A binder at this site had to satisfy two kinds of chemistry at once. The strands of the target, a pyrimidine/purine nucleoside phosphorylase from Aliivibrio salmonicida, presented aromatic and other greasy side chains, while close by lay acidic residues and backbone groups that need polar partners when water is pushed aside.

Target sequence: MLTVNSYFDESVKSIGFEQNKNAISVGVMLPGSYTFGTNAAEKMTVVTGSLTIKRSSDADWVTFSSGEFFSVEGSSSFDVNVEIETAYLCEYL

Starting antibody Fv: VH: EVQLVQSGAEVKKPGSSVKVSCKASGYTFTSDRIHWVRQAPGQGLEWIGEIRTRSGKTNYNQKFKDRATLTVDKSTSTAYMELSSLRSEDTAVYYCARRWESPLAPISFAIWGQGTLVTVSS VL: DIQMTQSPSSVSASVGDRVTITCKASQGSRLKFAWYQQKPGKSPKLLIYAASYLFSGVPSRFSDSGSGTDFTLTISSLQPEDFATYFCQQYDDSSYTFGGGTKVEIK

All structures and binding changes described here came from computer prediction rather than laboratory measurement. Residues are numbered sequentially along each chain, and the antibody's are marked heavy or light.

In the starting model, heavy CDR-H3 lay against the target's strands, with Pro103 and Leu104 among hydrophobic side chains. Heavy CDR-H2 faced an acidic target loop, and the light chain reached target Asn5 and Asn39. Each variant was compared with the current lead, the best design up to that point.

Round 1 swapped heavy Ser31 to Met, and predicted binding stayed level. Serine had rested against target Thr35, whereas the longer methionine reached target Phe8, Ser33 and Tyr34. The wider contact brought no clear benefit, so serine stayed.

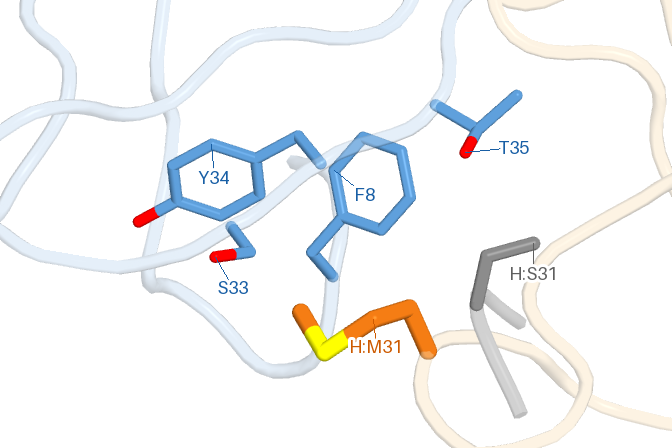
Heavy Ser31 to Met beside target Phe8, Ser33, Tyr34 and Thr35, with the old side chain gray, the new one orange and the target blue. The close-ups each come from a single predicted structure, whose polar contacts are dashed; the discussion ignores those that don't recur across predictions.

Round 2 changed light Tyr49 to Asp, which was predicted to strengthen binding slightly. This framework tyrosine had hydrogen-bonded to target Asn39 and Tyr92, and aspartate found no steady partner. Any gain may have been indirect, since heavy Ser55 now bonded to target Asp9 and heavy Trp100 to the backbone of target Thr38. The variant became the current lead.

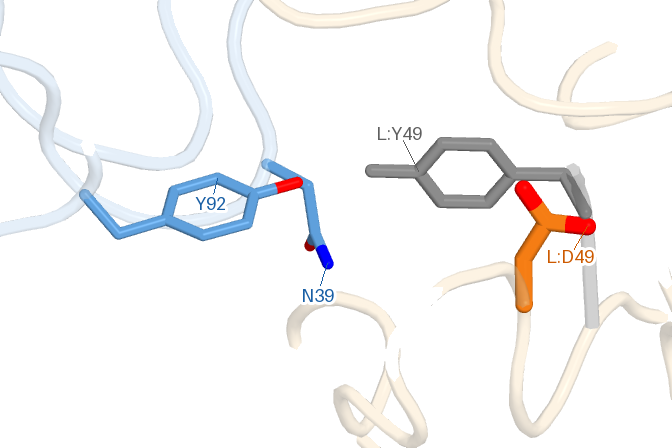
Light Tyr49 to Asp, with target Asn39 and Tyr92.

Round 3 combined heavy Ser31 to Met, Asp32 to Tyr and Trp100 to Met with light Asp49 back to Tyr. Predicted binding strengthened greatly, and all four swaps were carried forward. Heavy Met31 lay against target Phe8 and Tyr34, a natural setting for a flexible nonpolar side chain, while heavy Tyr32 only grazed target Thr35. Heavy Met100 covered target Gly37 and Thr38 with less bulk than tryptophan, and light Tyr49 bonded to target Asn39 and the Ala40 backbone. No single swap could claim the credit.

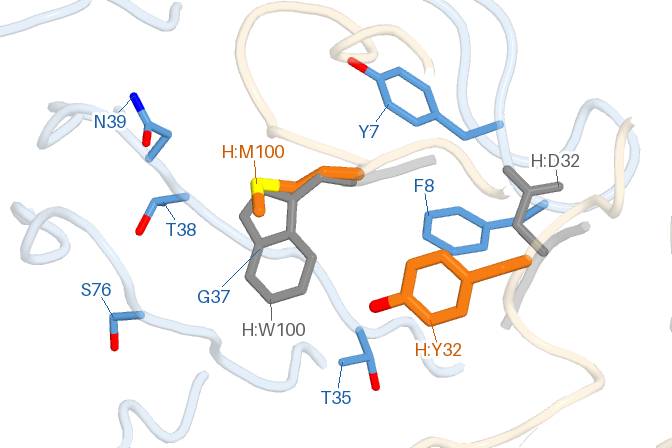
Heavy Trp100 to Met and Asp32 to Tyr, near target Phe8, Thr35, Gly37 and Thr38.

In round 4, heavy Ala105 to Gly left predicted binding essentially unchanged. Both residues bonded to target Tyr7 through the backbone, suggesting that the methyl group added little. The swap was set aside.

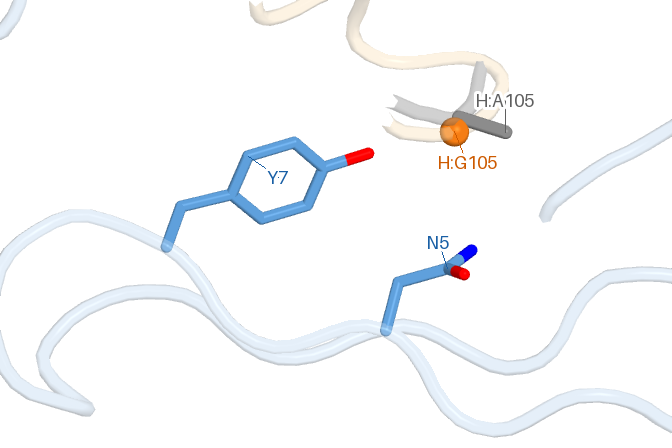
Heavy Ala105 to Gly, with target Asn5 and Tyr7.

Round 5 tried heavy Arg54 to Lys and Ala105 to Gly with light Arg30 to Pro and Lys32 to Asn. Modelled binding held steady, and the current lead stood. Light Pro30 gave up a salt bridge to target Glu18, and light Asn32 kept only the hydrogen bond to target Asn5. New heavy-chain contacts with target Phe8 and Thr35 may have offset those losses.

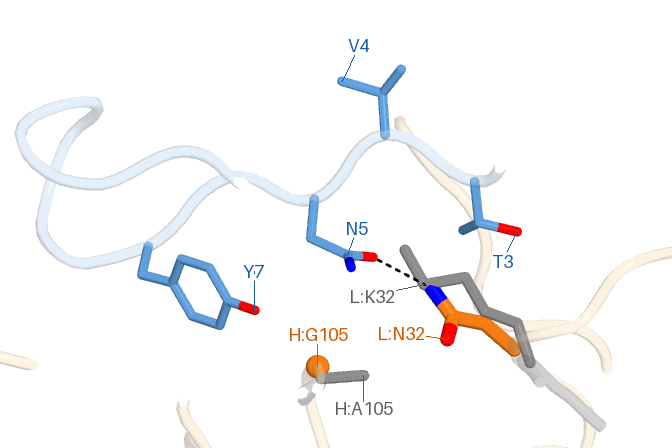
Light Lys32 to Asn and heavy Ala105 to Gly, with target Thr3, Val4, Asn5 and Tyr7.

Round 6 brought heavy Met31 to Ser and Leu104 to Val, plus light Lys32 to Tyr and Phe55 to Tyr. The set was predicted to weaken binding sharply and was dropped. The shorter heavy Val104 lost contact with target Ile24 and Ser25, along with leucine's backbone hydrogen bonds. Light Tyr32 still reached target Asn5 but lacked lysine's bond to the target Val4 backbone. Heavy Ser31 traded aromatic neighbours for target Thr35, and light Tyr55 stayed against target Asn39. The blame could not be pinned on one swap.

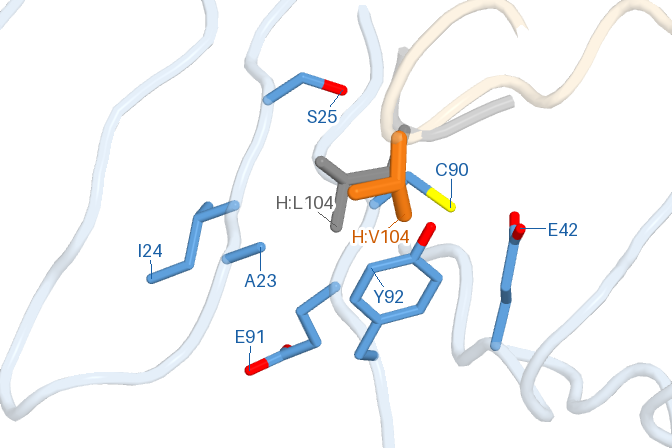
Heavy Leu104 to Val, among target Ala23, Ile24, Ser25, Cys90 and Tyr92.

Round 7 took heavy Met31 to Asp, with no appreciable effect on predicted binding. Aspartate still touched target Phe8 but lost Tyr34, so this position appeared to tolerate even a charge. Methionine was retained.

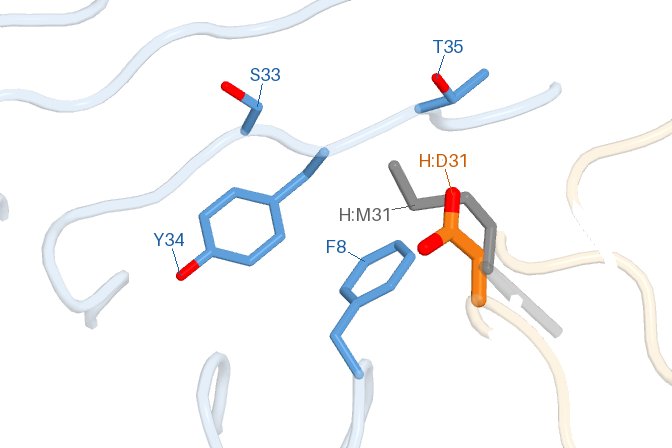
Heavy Met31 to Asp, with target Phe8, Ser33, Tyr34 and Thr35.

Round 8 made four heavy swaps: Tyr32 to Leu, Met100 to Ser, Glu101 to Thr and Leu104 to Phe. Together they were predicted to weaken binding, and none was kept. Heavy Leu32 met target Thr35, and heavy Thr101 preserved the backbone pairing with target Gly37. However, the small heavy Ser100 lost target Gly37 and Thr38, and heavy Phe104 lost target Cys90 and Glu91. Too little reach at one position or an awkward ring at the other could have been responsible.

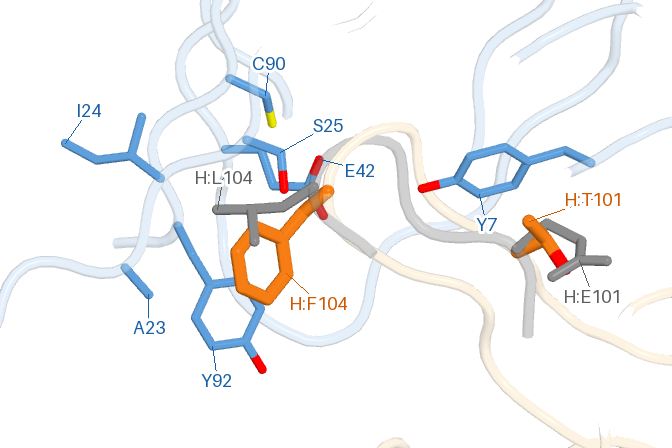
Heavy Leu104 to Phe and Glu101 to Thr, near target Tyr7, Ala23, Ile24 and Tyr92.

Round 9 joined heavy Met31 to Ser, Leu104 to Ala and Ala105 to Leu with light Phe55 to Tyr. Predicted binding weakened, so the current lead remained. Heavy Ala104 kept target Tyr92 as its only packing partner, and heavy Leu105 lost the backbone bond to target Tyr7 while merely brushing its neighbours. One plausible reading was that the loop accommodated bulk poorly at 105.

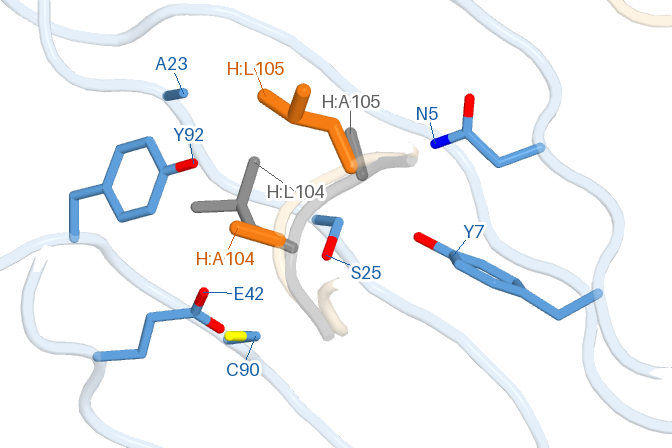
Heavy Leu104 to Ala and Ala105 to Leu, near target Asn5, Tyr7, Ser25 and Tyr92.

Round 10 tested heavy Leu104 to Ala alone, and predicted binding hardly moved. Most of leucine's packing vanished, but backbone bonds to target Ser25 and Glu42 survived, and heavy Arg33 and Lys57 gained salt bridges to target Glu10. Leucine stayed, though it seemed less essential than its many contacts implied. That pointed to the other swaps in round 9, or their combination, as the source of that loss.

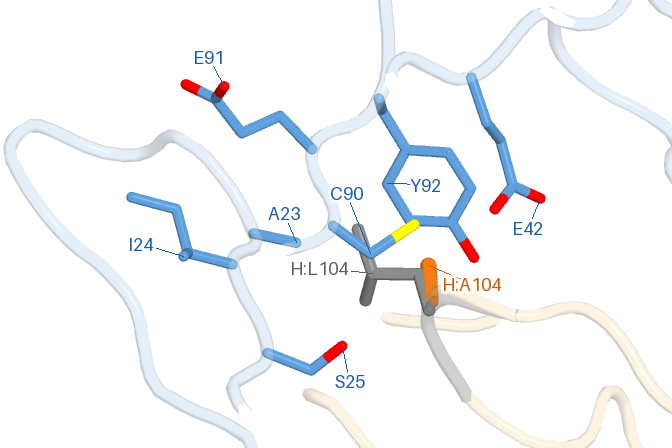
Heavy Leu104 to Ala, among target Ala23, Ser25, Glu42, Cys90 and Tyr92.

In round 11, heavy Arg54 to Lys was predicted to be neutral and was not adopted. Either positive side chain only skimmed target Asp9, leaving little to gain or lose.

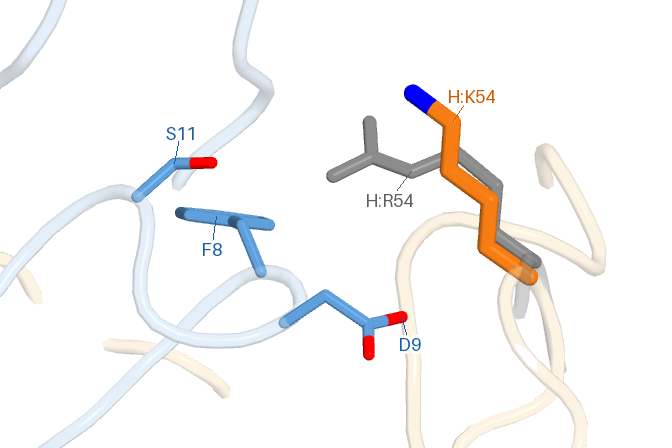
Heavy Arg54 to Lys, with target Phe8, Asp9 and Ser11.

Round 12 changed heavy Arg52 to Asn, which was predicted to weaken binding severely. Arginine had lain against target Asp9 and formed a salt bridge with target Glu10. The short, neutral asparagine offered just a hydrogen bond to Asp9, and heavy Arg33 and Ser55 lost their bonds to target Ser6 and Asp9. A long, positive side chain probably helped seat this whole region against the acidic loop. Arginine was kept.

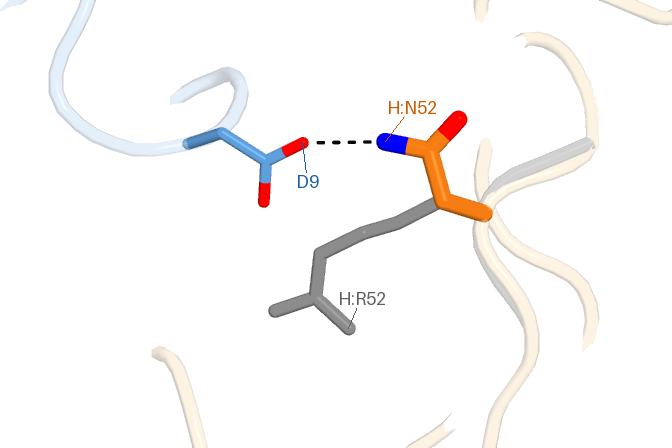
Heavy Arg52 to Asn beside target Asp9, with the old binder laid onto the new pose.

Round 13 paired heavy Met31 to Ser and Met100 to Gln with light Tyr53 to Arg and Phe55 to Tyr. Computed binding roughly matched that of the current lead, which stayed. Heavy Ser31 made only faint contact, but heavy Gln100 still met target Gly37, light Arg53 lay against target Ala40 and Tyr92, and light Tyr55 against target Asn39. The salt bridge from heavy Arg52 to target Glu10 also disappeared, hinting that this arginine's value went beyond one ion pair.

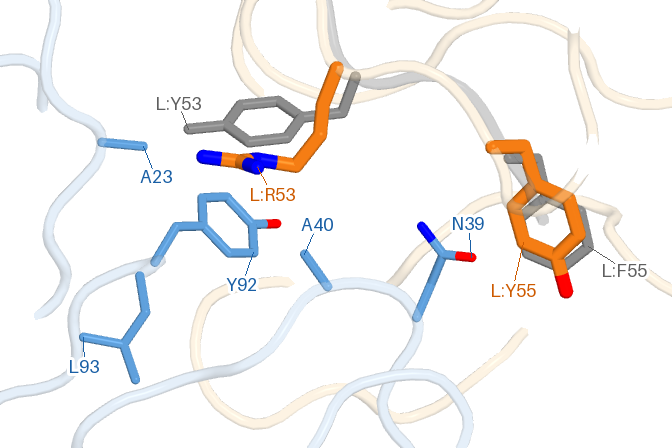
Light Tyr53 to Arg and Phe55 to Tyr, near target Asn39, Ala40 and Tyr92.

Round 14 swapped heavy Met31 to Ser, Tyr32 to Ser and Leu104 to Ala, along with light Lys32 to Tyr. Predicted binding became far weaker, and the set was discarded. Heavy Ser32 had no stable contact, heavy Ala104 again shed packing, and light Tyr32 again missed the target Val4 backbone. Since heavy Ser31 and Ala104 had each been tolerated elsewhere, suspicion fell on light Tyr32, shared with round 6, although it was never tested alone.

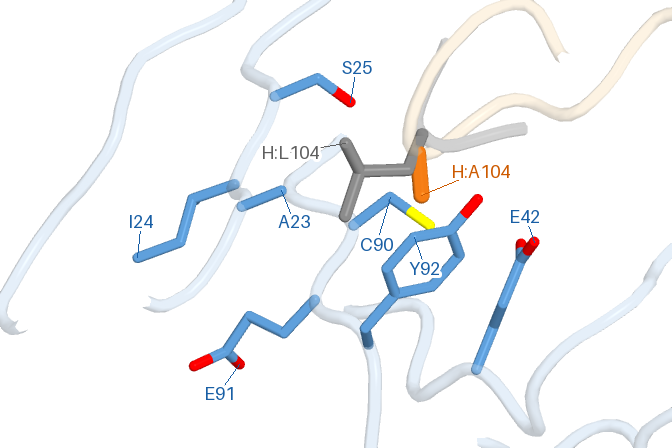
Heavy Leu104 to Ala, with target Ile24, Ser25, Glu42, Glu91 and Tyr92.

Round 15 combined heavy Arg54 to Lys, Ser102 to Thr and Ala105 to Gly with light Arg30 to Pro. This was predicted to strengthen binding slightly, and all four were kept. Heavy Thr102 preserved serine's hydrogen bonds to target Tyr7 and Glu42 and, with its extra methyl group, also touched target Gly37. Heavy Lys54 settled against target Asp9 and heavy Gly105 held its backbone bond, while light Pro30 surrendered the salt bridge to target Glu18. Threonine was a plausible contributor, as the other three had appeared in neutral variants, but no round isolated it.

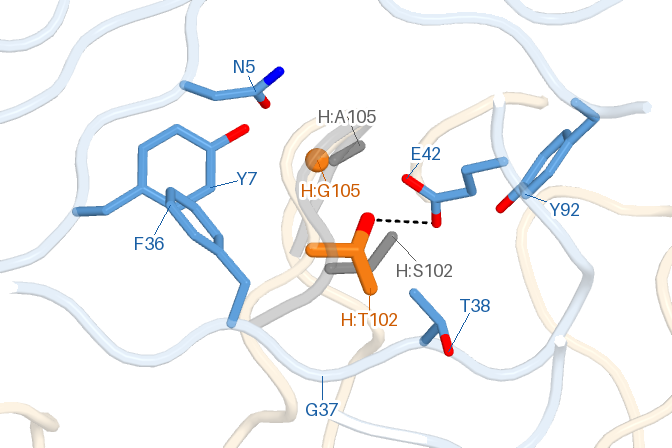
Heavy Ser102 to Thr and Ala105 to Gly, near target Asn5, Tyr7, Gly37 and Glu42.

The round 15 design was the best overall, predicted to bind far more strongly than the start and with a confidently modelled interface. It differed from the start by heavy Met31, Tyr32, Lys54, Met100, Thr102 and Gly105, and light Pro30.

Final sequence: VH: EVQLVQSGAEVKKPGSSVKVSCKASGYTFTMYRIHWVRQAPGQGLEWIGEIRTKSGKTNYNQKFKDRATLTVDKSTSTAYMELSSLRSEDTAVYYCARRMETPLGPISFAIWGQGTLVTVSS VL: DIQMTQSPSSVSASVGDRVTITCKASQGSPLKFAWYQQKPGKSPKLLIYAASYLFSGVPSRFSDSGSGTDFTLTISSLQPEDFATYFCQQYDDSSYTFGGGTKVEIK

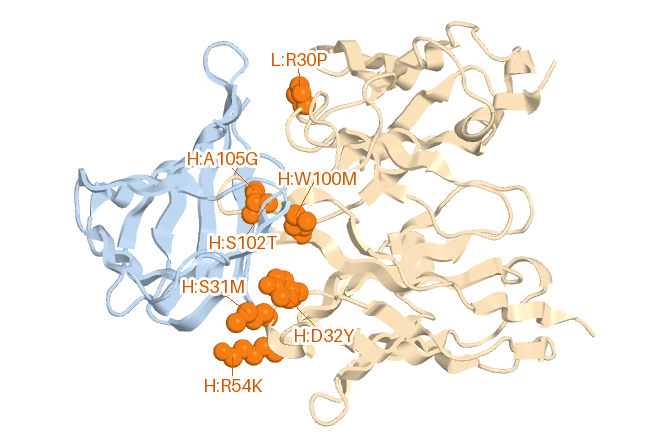
The final complex, with the target pale blue, the binder pale orange and side chains that differ from the start as orange spheres.

For this target, the predictions favored a heavy CDR-H3 that made backbone hydrogen bonds to target Tyr7 and Gly37. Heavy Pro103, never varied, sat among target Phe36, Met44, Phe78, Tyr88 and Cys90. Around it, the better designs had a side chain at heavy 100 long enough to reach target Gly37, a small hydroxyl residue at heavy 102 for target Glu42, and alanine or glycine at heavy 105. Leucine packed broadly at heavy 104, though alanine was tolerated.

On the flanks, the models favored arginine at heavy 52 facing the acidic loop and, less certainly, lysine or asparagine at light 32 by target Asn5. Tyrosines at heavy 32 and light 49 belonged to the combination with the largest predicted gain, while heavy 31 and 54 were forgiving. The clearest swap to avoid was heavy Arg52 to Asn. Tyrosine at light 32, serine at heavy 32 or 100, valine or phenylalanine at heavy 104 and leucine at heavy 105 also deserved caution, though each appeared only alongside other swaps.